Mutations in a minibinder against a Microbacterium nuclear transport factor 2 family protein

The target was a nuclear transport factor 2 family protein from Microbacterium, possibly a single domain of it. The site was a stretch of β-sheet and adjoining loops, with both hydrophobic and charged side chains. All structures and binding effects described here were computed, not measured in a laboratory.

Target sequence: MQMGSLFADAYLAEIINERDAARRRAAIHRLIHPDIRHMSFDRLVHGREAFELRVNELVAPMTPRMRVSLRGEPEAVDNTVFFRWQMSEDDPVPLAKGGAFVVLDEGMATWFYATATLTSPVDPSLPRADRGG

Starting binder, 84 residues: MSKEEKFVKLFAEMFIESLDEDDEEEYVDRMEDSLKPFPELSKKYNKKVLRKKYREARKKPGGLDELQAVIFREMYKKMKEAQK

Predicted starting complex, target first:
Amino acid sequence: MQMGSLFADAYLAEIINERDAARRRAAIHRLIHPDIRHMSFDRLVHGREAFELRVNELVAPMTPRMRVSLRGEPEAVDNTVFFRWQMSEDDPVPLAKGGAFVVLDEGMATWFYATATLTSPVDPSLPRADRGG
Amino acid sequence: MSKEEKFVKLFAEMFIESLDEDDEEEYVDRMEDSLKPFPELSKKYNKKVLRKKYREARKKPGGLDELQAVIFREMYKKMKEAQK
């Protein structure tokens, strides 16, 4: 049971929120199976190298203050884990949220399905000089 | 709650949170994406089949919930077969 929670915590802390490329790569080799299939949005990648490149793409828009954290407790069913995440900055209102479904083999992800959506399209920080839309 | 029921509930919650269920095209596309790792299910639930099932499910309250339960239950079973 605790294995799925450990994976979710480590994935977010050591892969997504990790800013050091060498430490992130090391975590990928520990947590992600060589034959990983990762589906995010409509894009499927296969293998650790493609997975690392995809992670780089997914985290590239994140500012240094942005972090991804769990929304609630991860849930496990046999060797699978489901967890929910949110992305936020200094403001407690999340900028994005999503979910993940992961199949584990000996603690390493072999299949990873991720969803994401923007949680707030309204930008209240502007005095509204009206940007056309 | 059984493990199958728990899986179906969790996957359905994640699935629905990711889309506007009133948008037929988005629903069908996301369901197709979720089935891609399962070739038999992808063939059975191609886009044409999914559109038909979506439209039928929208005719009644809870119809989408029932459709998701059927499909994700099949997904759970395929995952268990592959994990032997």

The binder's first helix initially lay across target Phe82, Phe101 and Tyr113, with further contacts from its second and fifth helices. Each trial mutated the binder and was compared with the parent, the best design up to then.

Trial 1. The combined effect of F7L, R30L and Y76R on predicted binding was unfavorable. Leu7, in the first helix, added target Val77, Thr80 and Phe82 to the original Phe101 contact, and Leu30 reached target Phe41. Arg76 hydrogen-bonded to target Thr80, whereas the tyrosine had bonded to Asp78. The binder shifted and its Lys3 lost a salt bridge to Asp78, which may have offset the added packing.

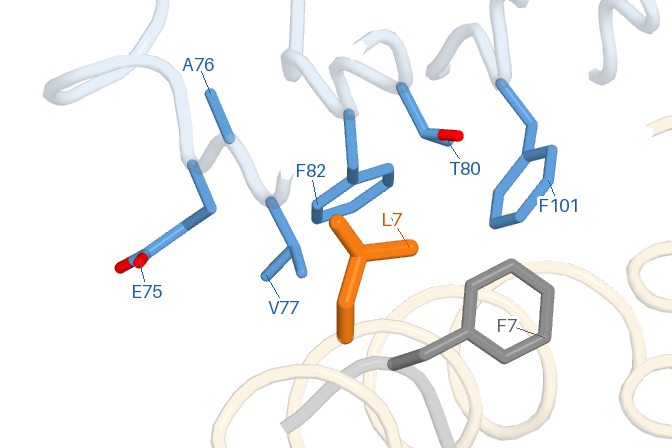
F7L near target Val77, Thr80, Phe82 and Phe101, with the old side chain gray, the new one orange and target residues blue. These views use one predicted model apiece and draw its polar contacts as dashes; only those that persist from model to model count as bonds in the text.

Trial 2. Predicted affinity for the K3E, M14V and E17K variant fell sharply. No reliable bound arrangement emerged. The charge reversals removed the salt-bridge partners of target Asp78 and Arg71, while valine shortened a side chain that had spanned target Phe82, Phe101 and Tyr113. Any of these first-helix changes could have been responsible.

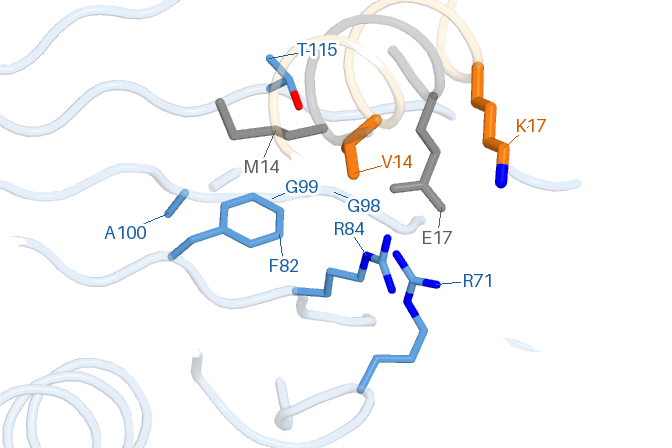
M14V and E17K near target Arg71, Phe82, Arg84 and Thr115.

Trial 3. With S34K in place, the binder was predicted to bind much worse. Ser34, in the second helix, had rested against target Tyr113, and the variant could not be placed with confidence. A long, charged side chain probably did not fit so close to the sheet.

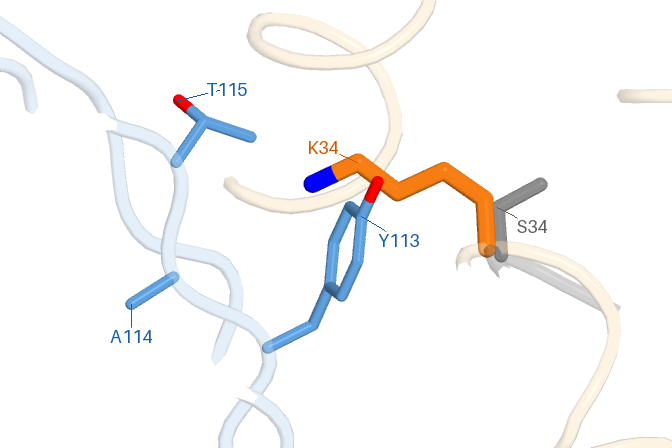
S34K near target Tyr113, Ala114 and Thr115, with the variant laid onto the parent's pose.

Trial 4. The computed effect of K3R, K6R and D33E on binding was unfavorable. Arg3 still touched target Val77 but lacked the lysine's salt bridge to Asp78. Arg6 kept the bridge to target Glu75 while losing Val77 and a hydrogen bond to the Ala76 backbone. Glu33 retained target Met39 but not Asp42. Preserving charge had not preserved the contacts, perhaps because each replacement was larger.

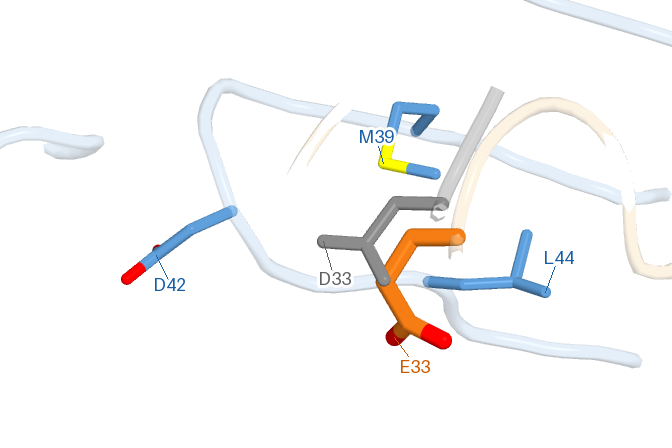
D33E near target Met39, Asp42 and Leu44, with the old binder laid onto the new pose.

Trial 5. Predicted affinity for the E13F variant dropped steeply. Glu13, in the first helix, had formed a salt bridge with target Arg84, whereas phenylalanine merely lay against it. In this parent, nonpolar contact seemed a poor substitute for the charge pair.

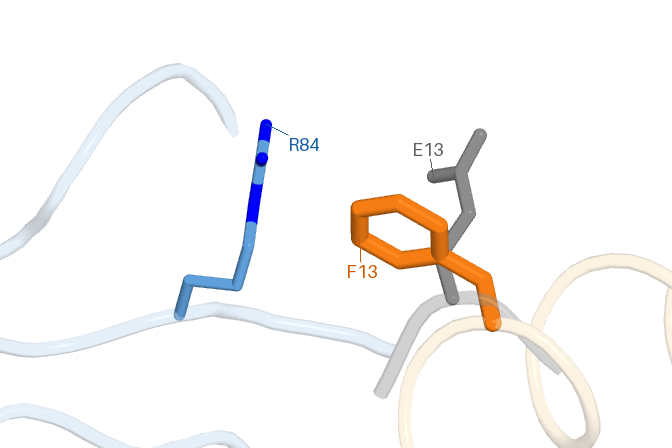
E13F beside target Arg84.

Trial 6. With K6W in place, the binder was expected to bind worse. Tryptophan leaned on target Glu75 without the lysine's salt bridge, Ala76 backbone hydrogen bond or Val77 contact. The binder moved, and its Lys3 lost the bridge to target Asp78. A bulky, neutral ring appeared ill suited to this acidic edge.

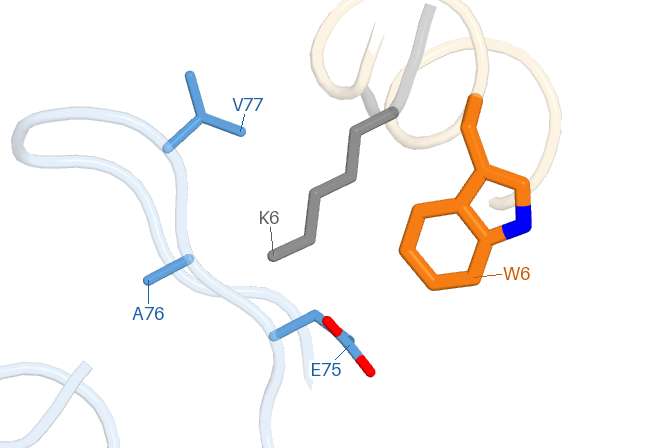
K6W near target Glu75, Ala76 and Val77.

Trial 7. The modelled effect of F11Q on binding was strongly unfavorable. Phe11, in the first helix, had sat against target Phe101 and Tyr113, and with glutamine no dependable complex was found. A polar amide was probably a poor partner for those two rings.

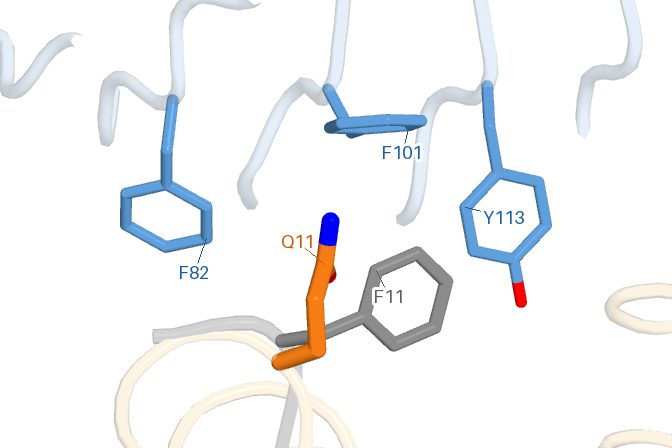
F11Q near target Phe82, Phe101 and Tyr113, with the variant laid onto the parent's pose.

Trial 8. Predicted affinity for the K3E, F11G and S18D variant went down. Glu3 touched target Thr80 instead of pairing with Asp78, and Gly11 gave up the aromatic contacts. Asp18 exchanged serine's contact with target Thr115 for salt bridges to Arg71 and Lys97 as the binder shifted. Those bridges may have partly compensated, since losing Phe11 cost less here than in trial 7.

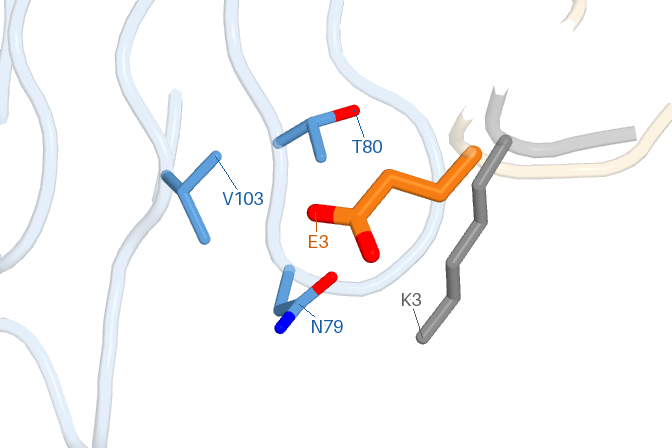
K3E near target Asn79, Thr80 and Val103, with the old binder laid onto the new pose.

Trial 9. With E13Q in place, the binder was predicted to bind worse. The salt bridge to target Arg84 became a neutral hydrogen bond. Because glutamine is nearly the same shape as glutamate, this suggested that charge mattered in this parent, with the remaining polar contact making the loss milder than for phenylalanine.

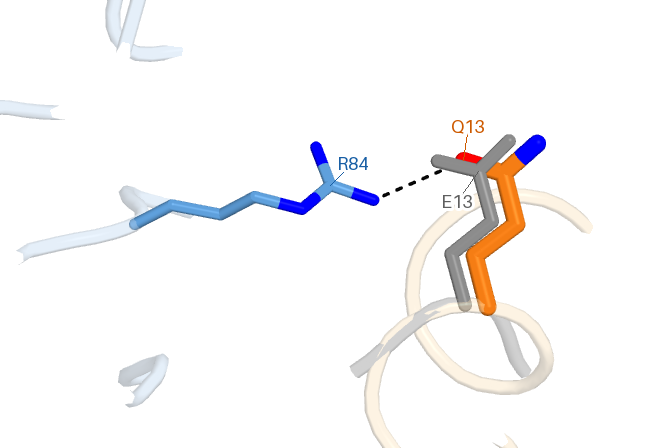
E13Q beside target Arg84.

Trial 10. The computed effect of K3H on binding was strongly unfavorable. Histidine kept target Val77 and hydrogen-bonded to Thr80, but the Asp78 salt bridge disappeared. The binder also shifted, disturbing contacts at its Lys6, Leu10 and Met14. The size of the loss may have reflected this wider rearrangement.

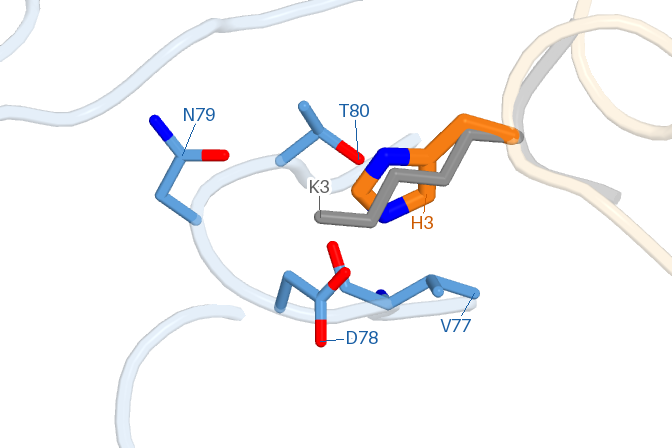
K3H near target Val77, Asp78 and Thr80, with the old binder laid onto the new pose.

Trial 11. Predicted affinity for the F7V variant went up. Valine kept the contact with target Phe101 and added Val77. Elsewhere, binder Ser34 gained a backbone hydrogen bond to target Tyr113, and binder Met75 and Tyr76 reached Tyr113 and Phe101, respectively. The smaller side chain may have let the helices seat better, despite some lost contacts, including binder Glu17's bridge to target Arg71. This variant became the parent.

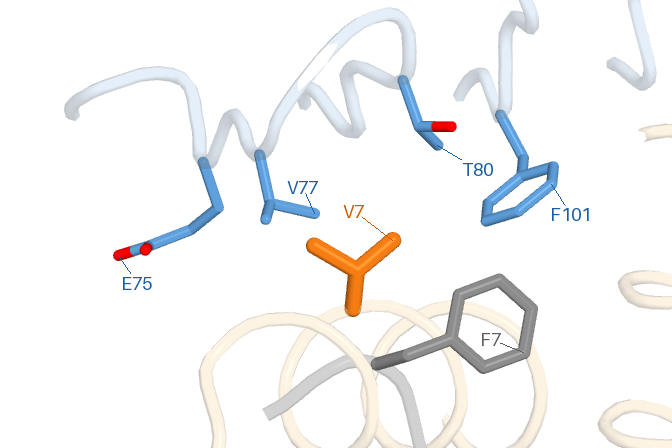
F7V near target Glu75, Val77, Thr80 and Phe101.

Trial 12. With L10F, E13P and D33M in place, the binder was expected to bind worse. Phe10 met the same target residues as leucine, Glu75 and Phe82. Pro13 lost what had become a marginal contact with target Arg84, while Met33 sat more firmly against target Met39 and Asp42. These contacts explained little, although proline may have strained the first helix.

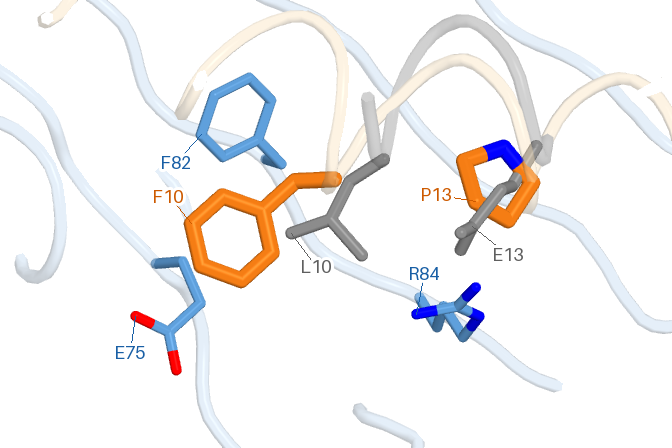
L10F and E13P near target Glu75, Phe82 and Arg84.

Trial 13. The combined effect of M14F, D33N and A82E on predicted binding was favorable. Phe14 covered the methionine's patch, including target Phe82, Gly99, Ala100 and Phe101, and extended to Tyr113 and Ala114. Asn33 settled against target Asp42, removing a possible repulsion between acids. In the fifth helix, where alanine had only grazed target Trp111, Glu82 lay against that ring and formed a salt bridge with target Arg37. No mutation could be credited alone, and all three were carried forward.

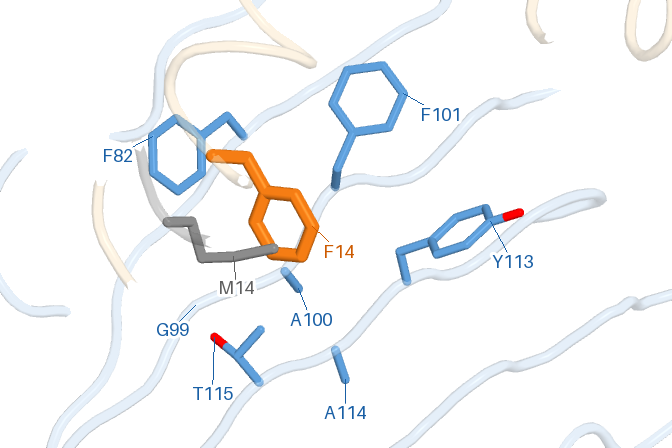
M14F near target Phe82, Gly99, Phe101, Tyr113 and Thr115.

Trial 14. Predicted affinity for the V7F, R30A and F38N variant fell sharply. No convincing complex was obtained. Phe7 restored bulk where valine had fitted against target Val77 and Thr80, and Asn38 removed a loop ring that had contacted target Trp111. Arg30 had only brushed target Thr115. The first two mutations seemed likelier causes, but neither was isolated here.

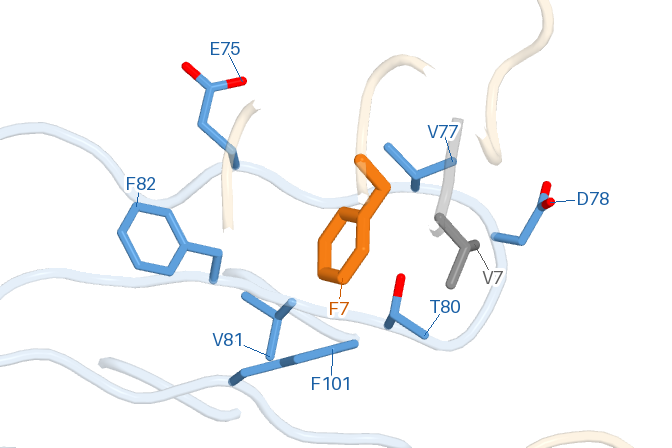
V7F near target Val77, Thr80, Phe82 and Phe101.

Trial 15. With E13R, L19V and K36L in place, the binder was predicted to bind better. In this parent, Glu13 had paired with target Arg84 but also lain near the like-charged Glu75. Arginine reversed the arrangement, bridging to Glu75 while sitting near Arg84. Leu36 kept target Met39 and replaced a hydrogen bond to the Asp42 backbone with packing on that residue. Loop position 19 made no lasting contact before or after. The contacts did not show which exchange helped, and the whole variant became the parent.

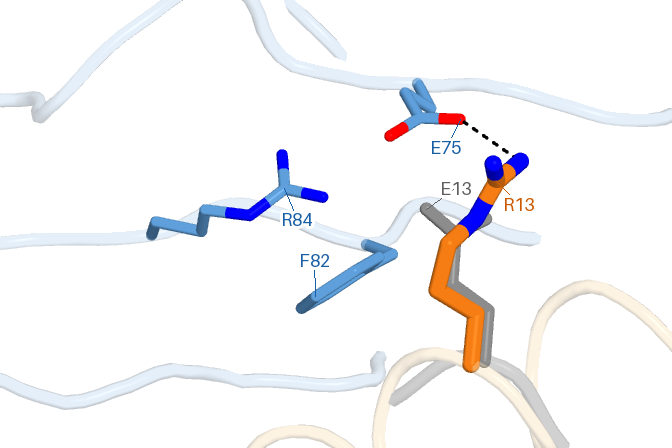
E13R near target Glu75, Phe82 and Arg84.

Trial 16. The modelled effect of F14L on binding was roughly neutral. Leucine touched the same target residues as phenylalanine, including Phe82, Phe101 and Tyr113. The patch therefore seemed to need a sizable hydrophobic side chain, though not necessarily a ring. The parent kept Phe14.

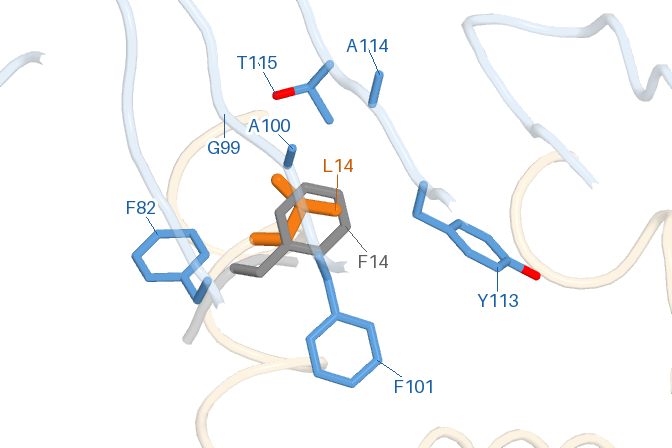
F14L near target Phe82, Gly99, Phe101 and Tyr113.

Trial 17. Predicted affinity for the K3Y, K6L and L10F variant dropped steeply. Tyr3 lay against target Val77 and Asp78, which lysine had only skimmed, and Leu6 kept the Val77 contact. Phe10 gained target Ala76 but lost Val81 and Phe82. Poorer fit at position 10, or removal of two positive charges near the acidic edge, could have accounted for the decline.

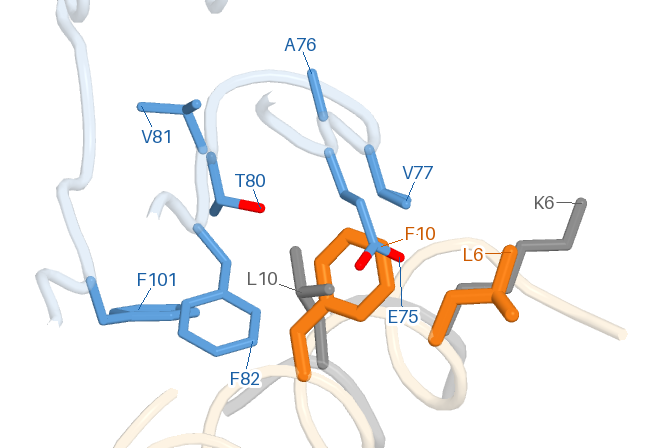
L10F and K6L near target Glu75, Val77, Phe82 and Phe101.

Trial 18. With R13Y, D20Y and E26L in place, the binder was expected to bind about the same. Tyr13 rested on target Glu75 and Phe82, giving up both the salt bridge and the like-charge approach to Arg84. Tyr20 just reached target Thr117, and position 26 stayed out of contact. Binder Glu17 regained its bridge to target Arg71. Unlike the starting design, this background apparently tolerated a ring at position 13. The parent was retained.

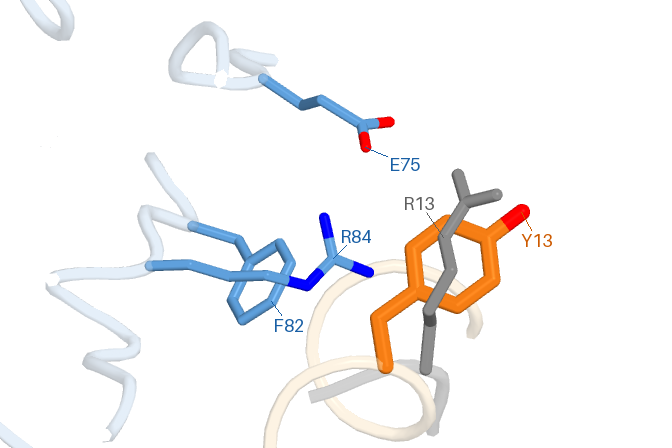
R13Y near target Glu75, Phe82 and Arg84.

The best design came from trial 15 and carried F7V, E13R, M14F, L19V, D33N, K36L and A82E. Its predicted binding was far better than that of the starting design, and its interface was modelled with confidence.

Final sequence: MSKEEKVVKLFARFFIESVDEDDEEEYVDRMENSLLPFPELSKKYNKKVLRKKYREARKKPGGLDELQAVIFREMYKKMKEEQK

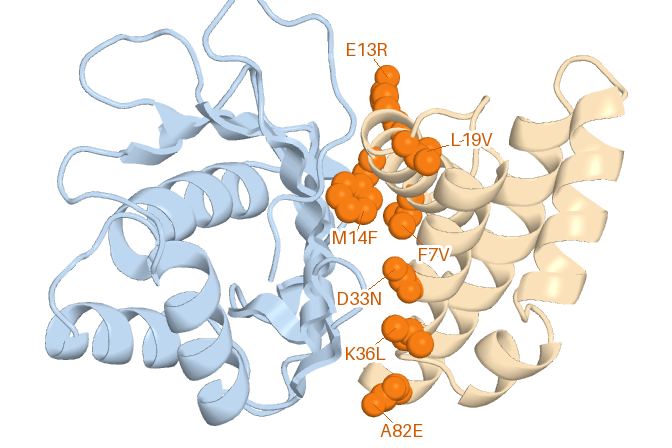
The whole final complex, with the target pale blue, the binder pale orange and side chains that differ from the start shown as orange spheres.

The predictions favored a hydrophobic first-helix face over target Val77, Phe82, Phe101 and Tyr113: a small valine at binder position 7, leucine at 10, phenylalanine at 11, and phenylalanine or leucine at 14. A compact Ser34 suited the approach to target Tyr113. The best design also covered target Met39, Leu44 and Trp111 using binder Leu36, Pro37, Phe38 and Met79, and placed neutral Asn33 beside target Asp42.

Around that core, the favored design paired binder Arg13 with target Glu75, Glu17 with target Arg84, and Glu82 with target Arg37, although the preference at position 13 depended on the background. The predictions argued against lysine at 34 and against losing the hydrophobic side chain at 11. Every variant that replaced Lys3 or Lys6, or put phenylalanine at 10, also fared worse, though the last was tested only alongside other mutations.